The target is a HEAT repeat domain-containing protein from a Planctomycetota bacterium.

Target sequence: MTLGSLVSELVDERSLDALERLTGSRNEEVLEALIEAAGRILADDRSEEVDDDIVERIRDHLVDSRAVGPLTDALSGSPPEAIEFALGCLSEIGDLDAVPPMIAILEGRDPQLREAAAEHLALLTKYDFGQDAKRWREWQQRRIRGLAEQAEEDREDEARLLNLKLRGQNEDADRREGPYR

Starting minibinder sequence: SKAEAKEEIRELKKRAHDILRERVREFLRKLEEARAKGNPELEKLLIERFEKYRPQFREEKKEEVKKVREEHQ

All structures and binding outcomes here are computed predictions, and none has been measured.

## Design 1: R69->Y

The predicted effect of R69->Y on binding, judged against the starting sequence, is an improvement. In the binder's second helix, arginine forms a salt bridge with target D52 and hydrogen bonds to the backbone of target S47 and E48. Tyrosine gives up the bridge but extends the backbone bonding to E49 and lies against all of S47, E48 and E49. This closer fit probably outweighs the lost charge pair. The variant becomes the parent sequence.

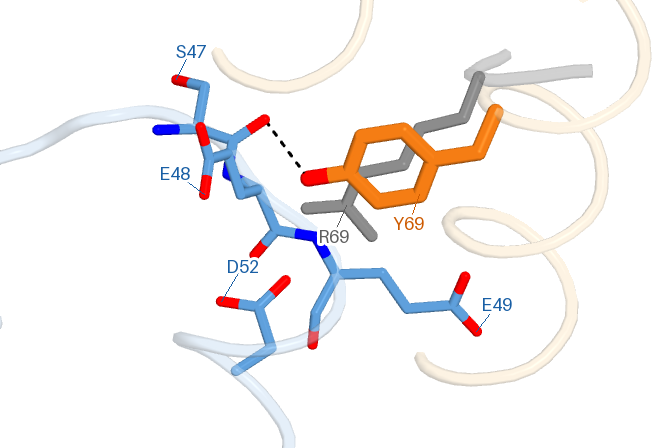
R69->Y beside target S47, E48, E49 and D52, with the old side chain gray, the new one orange and target residues blue. Only one of the repeated predictions is pictured each time, with dashes for its possible hydrogen bonds; the text counts only contacts that most of the models share.

## Design 2: R35->L

All told, the R35->L variant is predicted to bind the target much more weakly. From the first helix, R35 donates a hydrogen bond to the backbone of target K126 and rests against target Y127. A leucine side chain cannot make that bond, which may explain the loss, although the variant yields no reliable bound structure to inspect. The parent sequence stands.

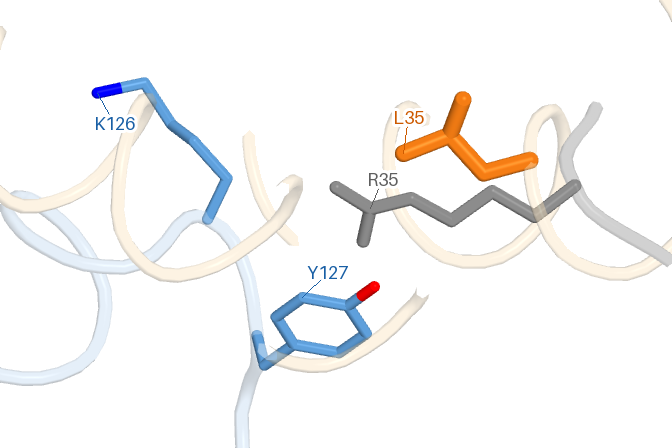
R35->L near target K126 and Y127, with the variant overlaid on the earlier design's pose.

## Design 3: L31->H

If L31->H is engineered into this binder, the target is expected to find it a looser partner. Both residues lean from the first helix onto target K126, and binder L28 even gains contact with target A122, so the contacts alone do not explain the decline. Perhaps leucine suits the lysine's hydrocarbon stem better than a polar ring does. L31 stays.

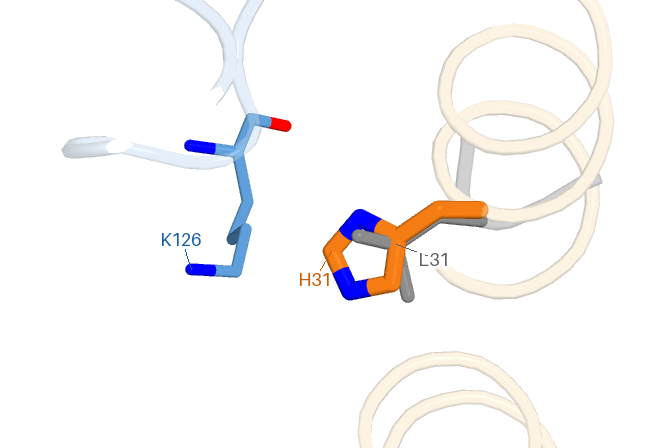
L31->H beside target K126.

## Design 4: L20->F

For L20->F, predicted binding to the target goes up. Leucine at this first-helix position makes no lasting contact, whereas phenylalanine reaches target L123. Binder R54 also picks up a hydrogen bond to the backbone of target S91. The larger ring plausibly helps by closing a gap and burying nonpolar surface. F20 joins Y69 in the parent sequence.

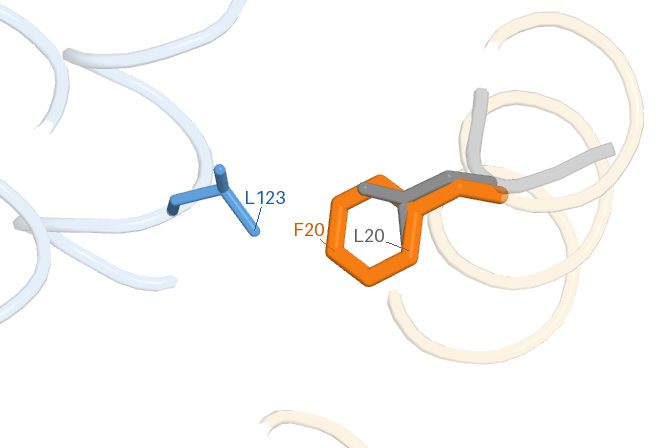
L20->F beside target L123.

## Design 5: R54->Y

In silico, R54->Y should sharply lower affinity for the target. In the second helix, R54 hydrogen bonds to target S91, though it sits near the like charge of target K126. Tyrosine loses that bonding and only grazes target R59 and L123. The binder also shifts, parting its F20 from target L123 and breaking hydrogen bonds from its H17 to target E119 and its Y69 to the target E49 backbone. Relieving an apparent repulsion seems a poor trade for disturbing the pose, and R54 stays.

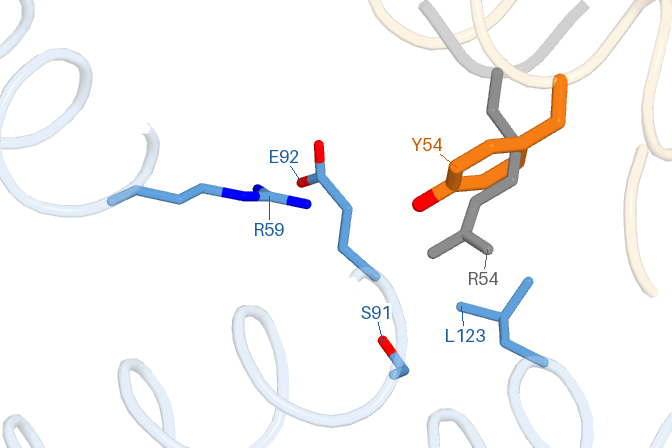
R54->Y among target R59, S91, E92 and L123.

## Design 6: Y69->F

Per the model, binding after Y69->F moves downward relative to the parent sequence. Here Y69 hydrogen bonds to target D52 and to the backbone of target S47, E48 and E49. Phenylalanine still rests against E48 and E49 but loses those bonds and the S47 contact. The two residues differ only by a hydroxyl, which suggests that this polar site rewards hydrogen bonding as well as a ring. Y69 is retained.

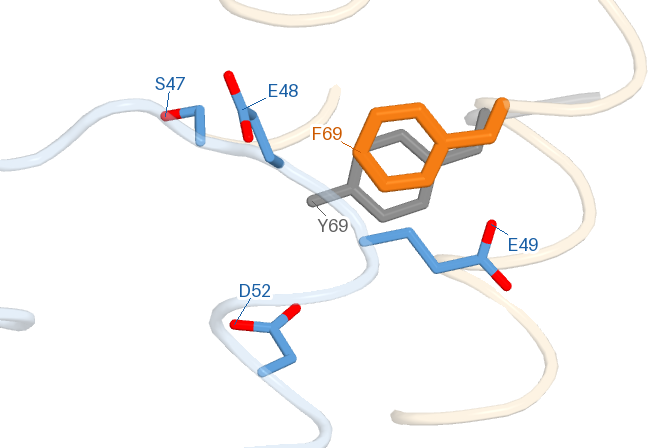
Y69->F beside target S47, E48, E49 and D52.

## Design 7: V24->L

Against the parent sequence, the computed effect of V24->L on binding is an improvement. Both side chains meet target L123, one helical turn from binder F20. No new partner appears, and binder R54 loses its hydrogen bonds to target S91, so the reason is not evident from the contacts. Leucine may fill the space more snugly, and it generally favors a helix more than valine does. L24 enters the parent sequence.

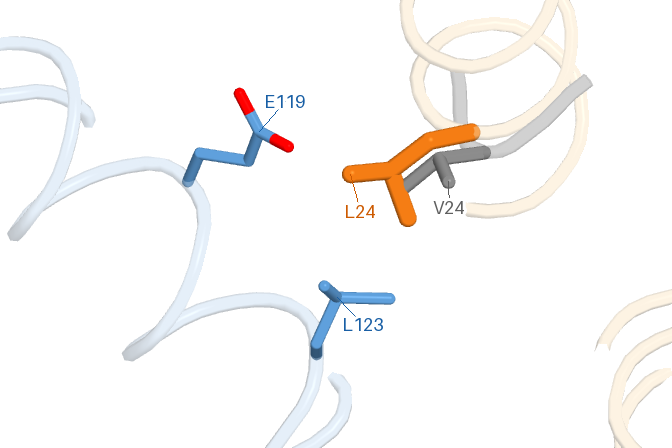
V24->L beside target E119 and L123.

## Design 8: F50->D

On balance, the F50->D variant is expected to bind the target more weakly. F50 reaches from the second helix to target L123, the residue also covered by binder F20 and L24. Aspartate loses this contact and merely brushes target K126 without forming a salt bridge. A short, charged side chain probably leaves the nonpolar cluster incomplete. F50 is kept.

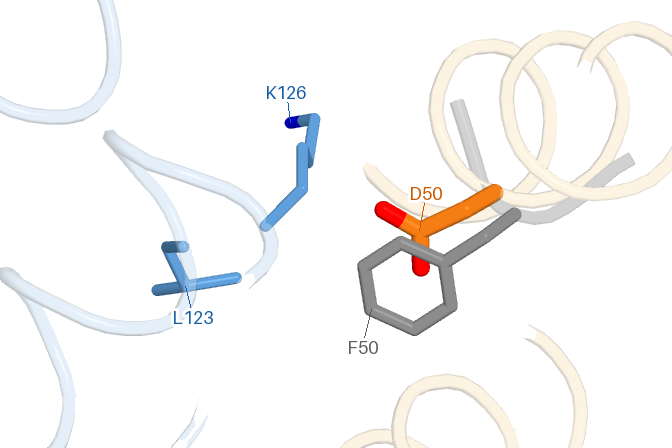
F50->D near target L123 and K126.

## Design 9: Q73->R

With Q73->R built in, the target is predicted to find the binder an essentially unchanged partner. Glutamine at the binder's C-terminus hardly meets target E49, while arginine forms a salt bridge with it. A charge pair at an exposed, mobile chain end may gain little over contact with water. The mutation is not carried forward.

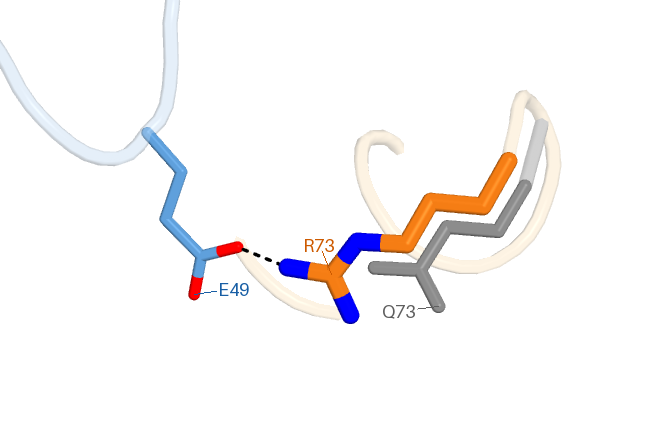
Q73->R beside target E49.

## Design 10: R21->K

For R21->K, predicted binding shows no clear direction. Like arginine, lysine extends from the first helix to pair with target E115 and lie along target E119. Either long, positive side chain appears to serve this acidic patch. The parent sequence keeps R21.

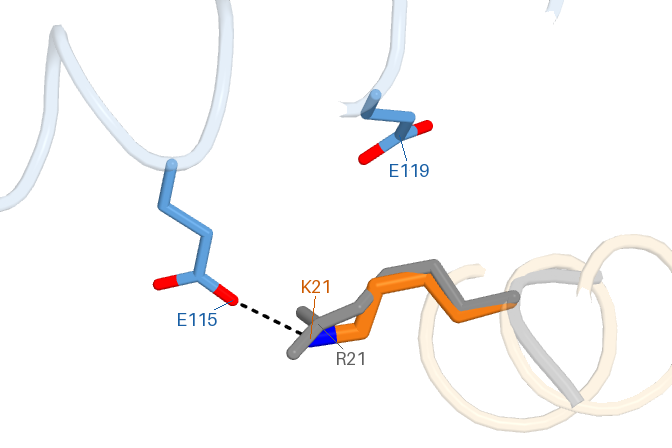
R21->K beside target E115 and E119.

## Design 11: E43->Q

In silico, E43->Q should not appreciably alter affinity for the target. Neither residue at this second-helix position makes a persistent contact with the target, so removing the charge presumably leaves the interface undisturbed. E43 remains.

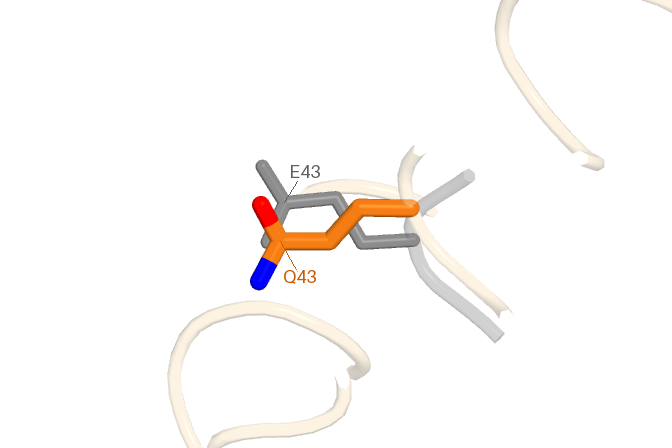
E43->Q, with no target residue close enough to be drawn.

## Design 12: E32->Q

Modelled binding after E32->Q moves neither up nor down to any clear degree. Position 32 adjoins binder L31 in the first helix, yet neither glutamate nor glutamine engages the target. Being next to an interface residue need not make a position sensitive. The parent sequence is unchanged.

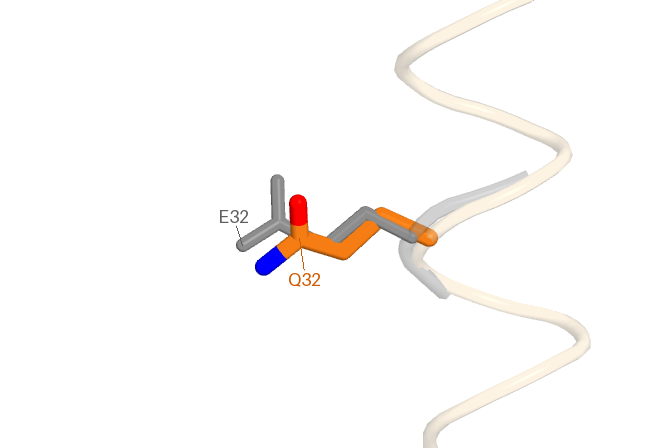
E32->Q, with no target residue within drawing range.

## Design 13: F27->Y

The predicted effect of F27->Y on binding, judged against the parent sequence, is about neutral. F27, in the first helix, presses against target K126, which tyrosine only skims. Binder E51 loses its salt bridge to that lysine, but binder I47 gains contact with it, and binder R54 moves clear of its charge and bonds to target S91 again. These losses and gains may roughly cancel. F27 stays.

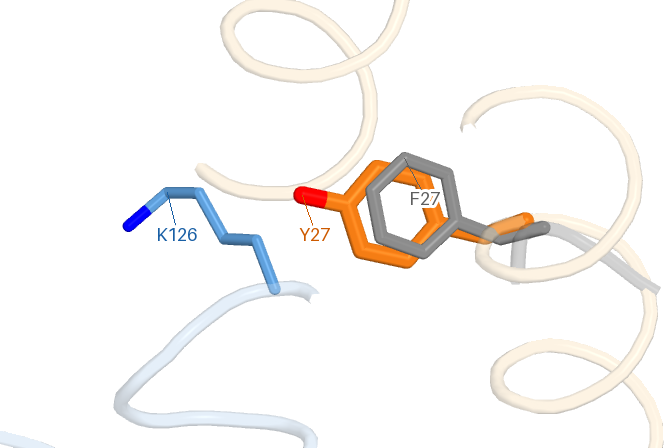
F27->Y beside target K126.

## Design 14: K13->Q

Taken as a whole, the K13->Q variant is computed to bind the target more weakly. K13, in the first helix, forms a salt bridge with target D52, while neutral glutamine finds no regular partner. Unlike the bridge added at the C-terminus, this charge pair appears to contribute, so K13 is retained.

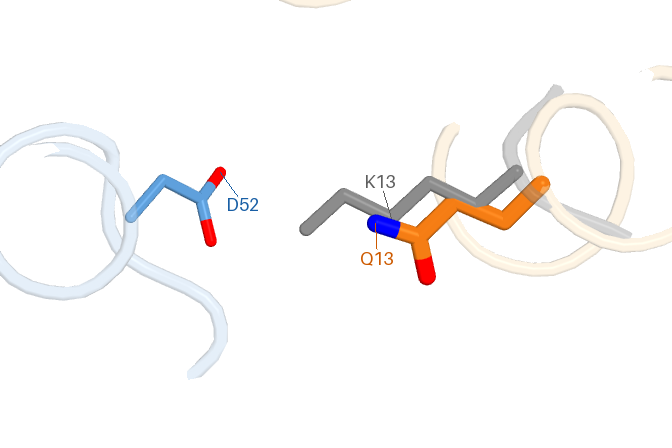
K13->Q near target D52.

## Design 15: F20->A

If F20->A is introduced, the target is expected to find the binder a looser partner. Alanine's methyl group falls short of target L123, which the phenylalanine ring covers. Since the original leucine also fails to hold this contact, the position seems to need a large side chain to span the gap. The parent sequence keeps F20.

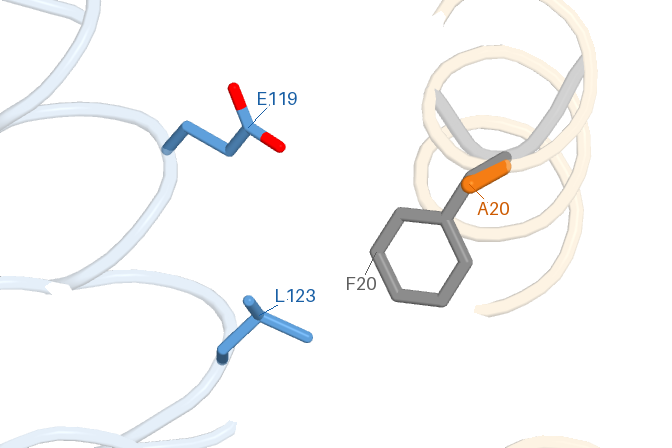
F20->A near target E119 and L123.

## Design 16: R35->Y

For R35->Y, the direction of predicted binding is steeply downward. Tyrosine preserves arginine's contact with target Y127 but loses the hydrogen bond to the target K126 backbone. A bond gained elsewhere, from binder Y69 to the target S47 backbone, does not compensate. Together with the leucine variant, this suggests that arginine's reach and hydrogen-bond geometry matter more here than bulk. R35 stays.

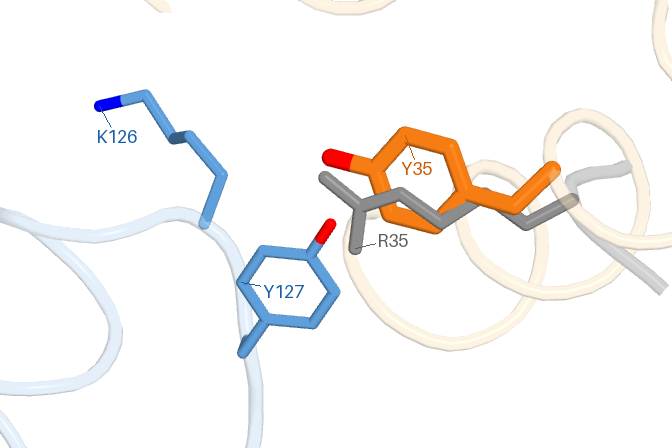
R35->Y beside target K126 and Y127.

## Design 17: L31->R

In silico, L31->R should greatly lower affinity for the target. Leucine rests against target K126. Arginine instead bonds to that residue's backbone and touches target Y127, while binder R35 loses its own backbone bond. The new arginine thus appears to compete with R35 while giving up a nonpolar contact. As with histidine, a polar replacement fares worse, and L31 is kept.

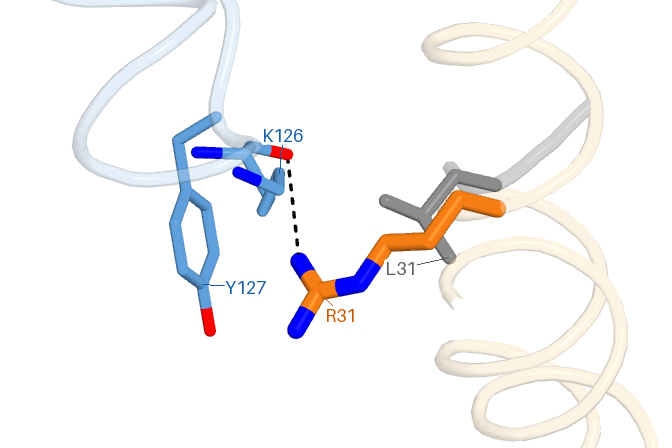
L31->R beside target K126 and Y127.

## Design 18: L24->S

Per the model, binding after L24->S falls far below that of the parent sequence. Small, polar serine scarcely reaches target L123. Binder R54 regains a hydrogen bond to target S91, but binder K6, H17 and K62 lose their respective contact with target R46, hydrogen bond to target E119 and salt bridge to target E56. The order of leucine, then valine, then serine suggests that nonpolar bulk here helps seat the whole binder. L24 remains.

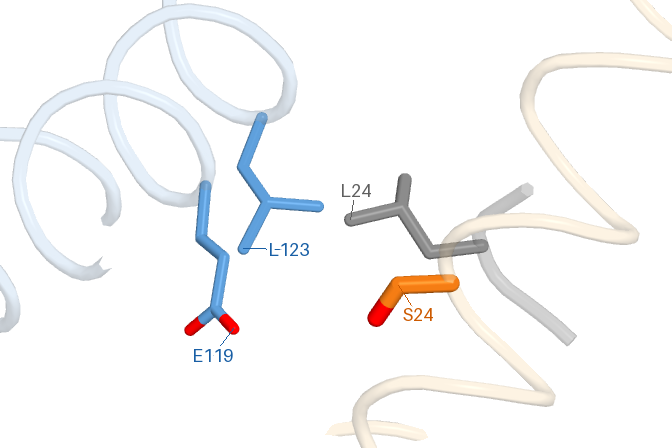
L24->S near target E119 and L123.

## The resulting binder

The best design overall is design 7, which carries L20->F + V24->L + R69->Y. It has a confidently modelled interface and is predicted to bind far better than the starting sequence.

Final sequence: SKAEAKEEIRELKKRAHDIFRERLREFLRKLEEARAKGNPELEKLLIERFEKYRPQFREEKKEEVKKVYEEHQ

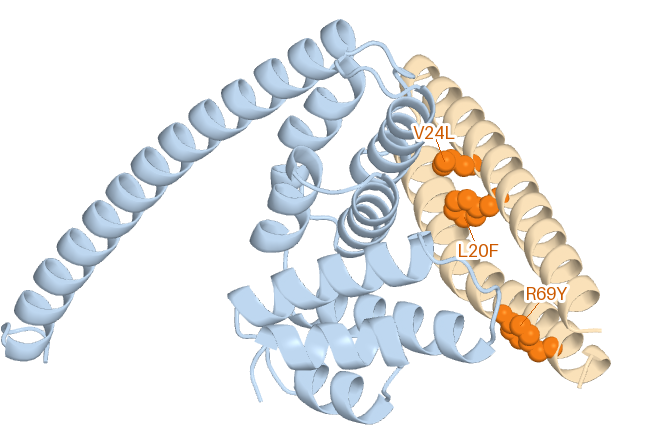
The whole final complex, with the target pale blue, the binder pale orange and side chains that differ from the start as orange spheres.

## What the target wants from a binder

The predictions favor generous nonpolar cover for target L123, supplied by binder F20, L24 and F50. Around target K126 and Y127, they favor leucine at binder position 31 against the lysine and arginine at 35 to bond with its backbone. Position 27 accepts phenylalanine or tyrosine.

On the acidic surface, they favor well-placed polar groups: tyrosine at binder position 69 for the target's S47 to E49 stretch and D52, lysine at 13 for target D52, and arginine or lysine at 21 for target E115. Arginine is preferred to tyrosine at binder position 54, despite the positive charge nearby.

The changes to avoid, by these predictions, are shrinking the side chains around target L123 or making them polar, putting histidine or arginine at binder position 31, and removing the backbone bonds made by binder R35 and Y69. Neutralizing binder position 32 or 43, or adding a salt bridge at the C-terminus, is expected to change little.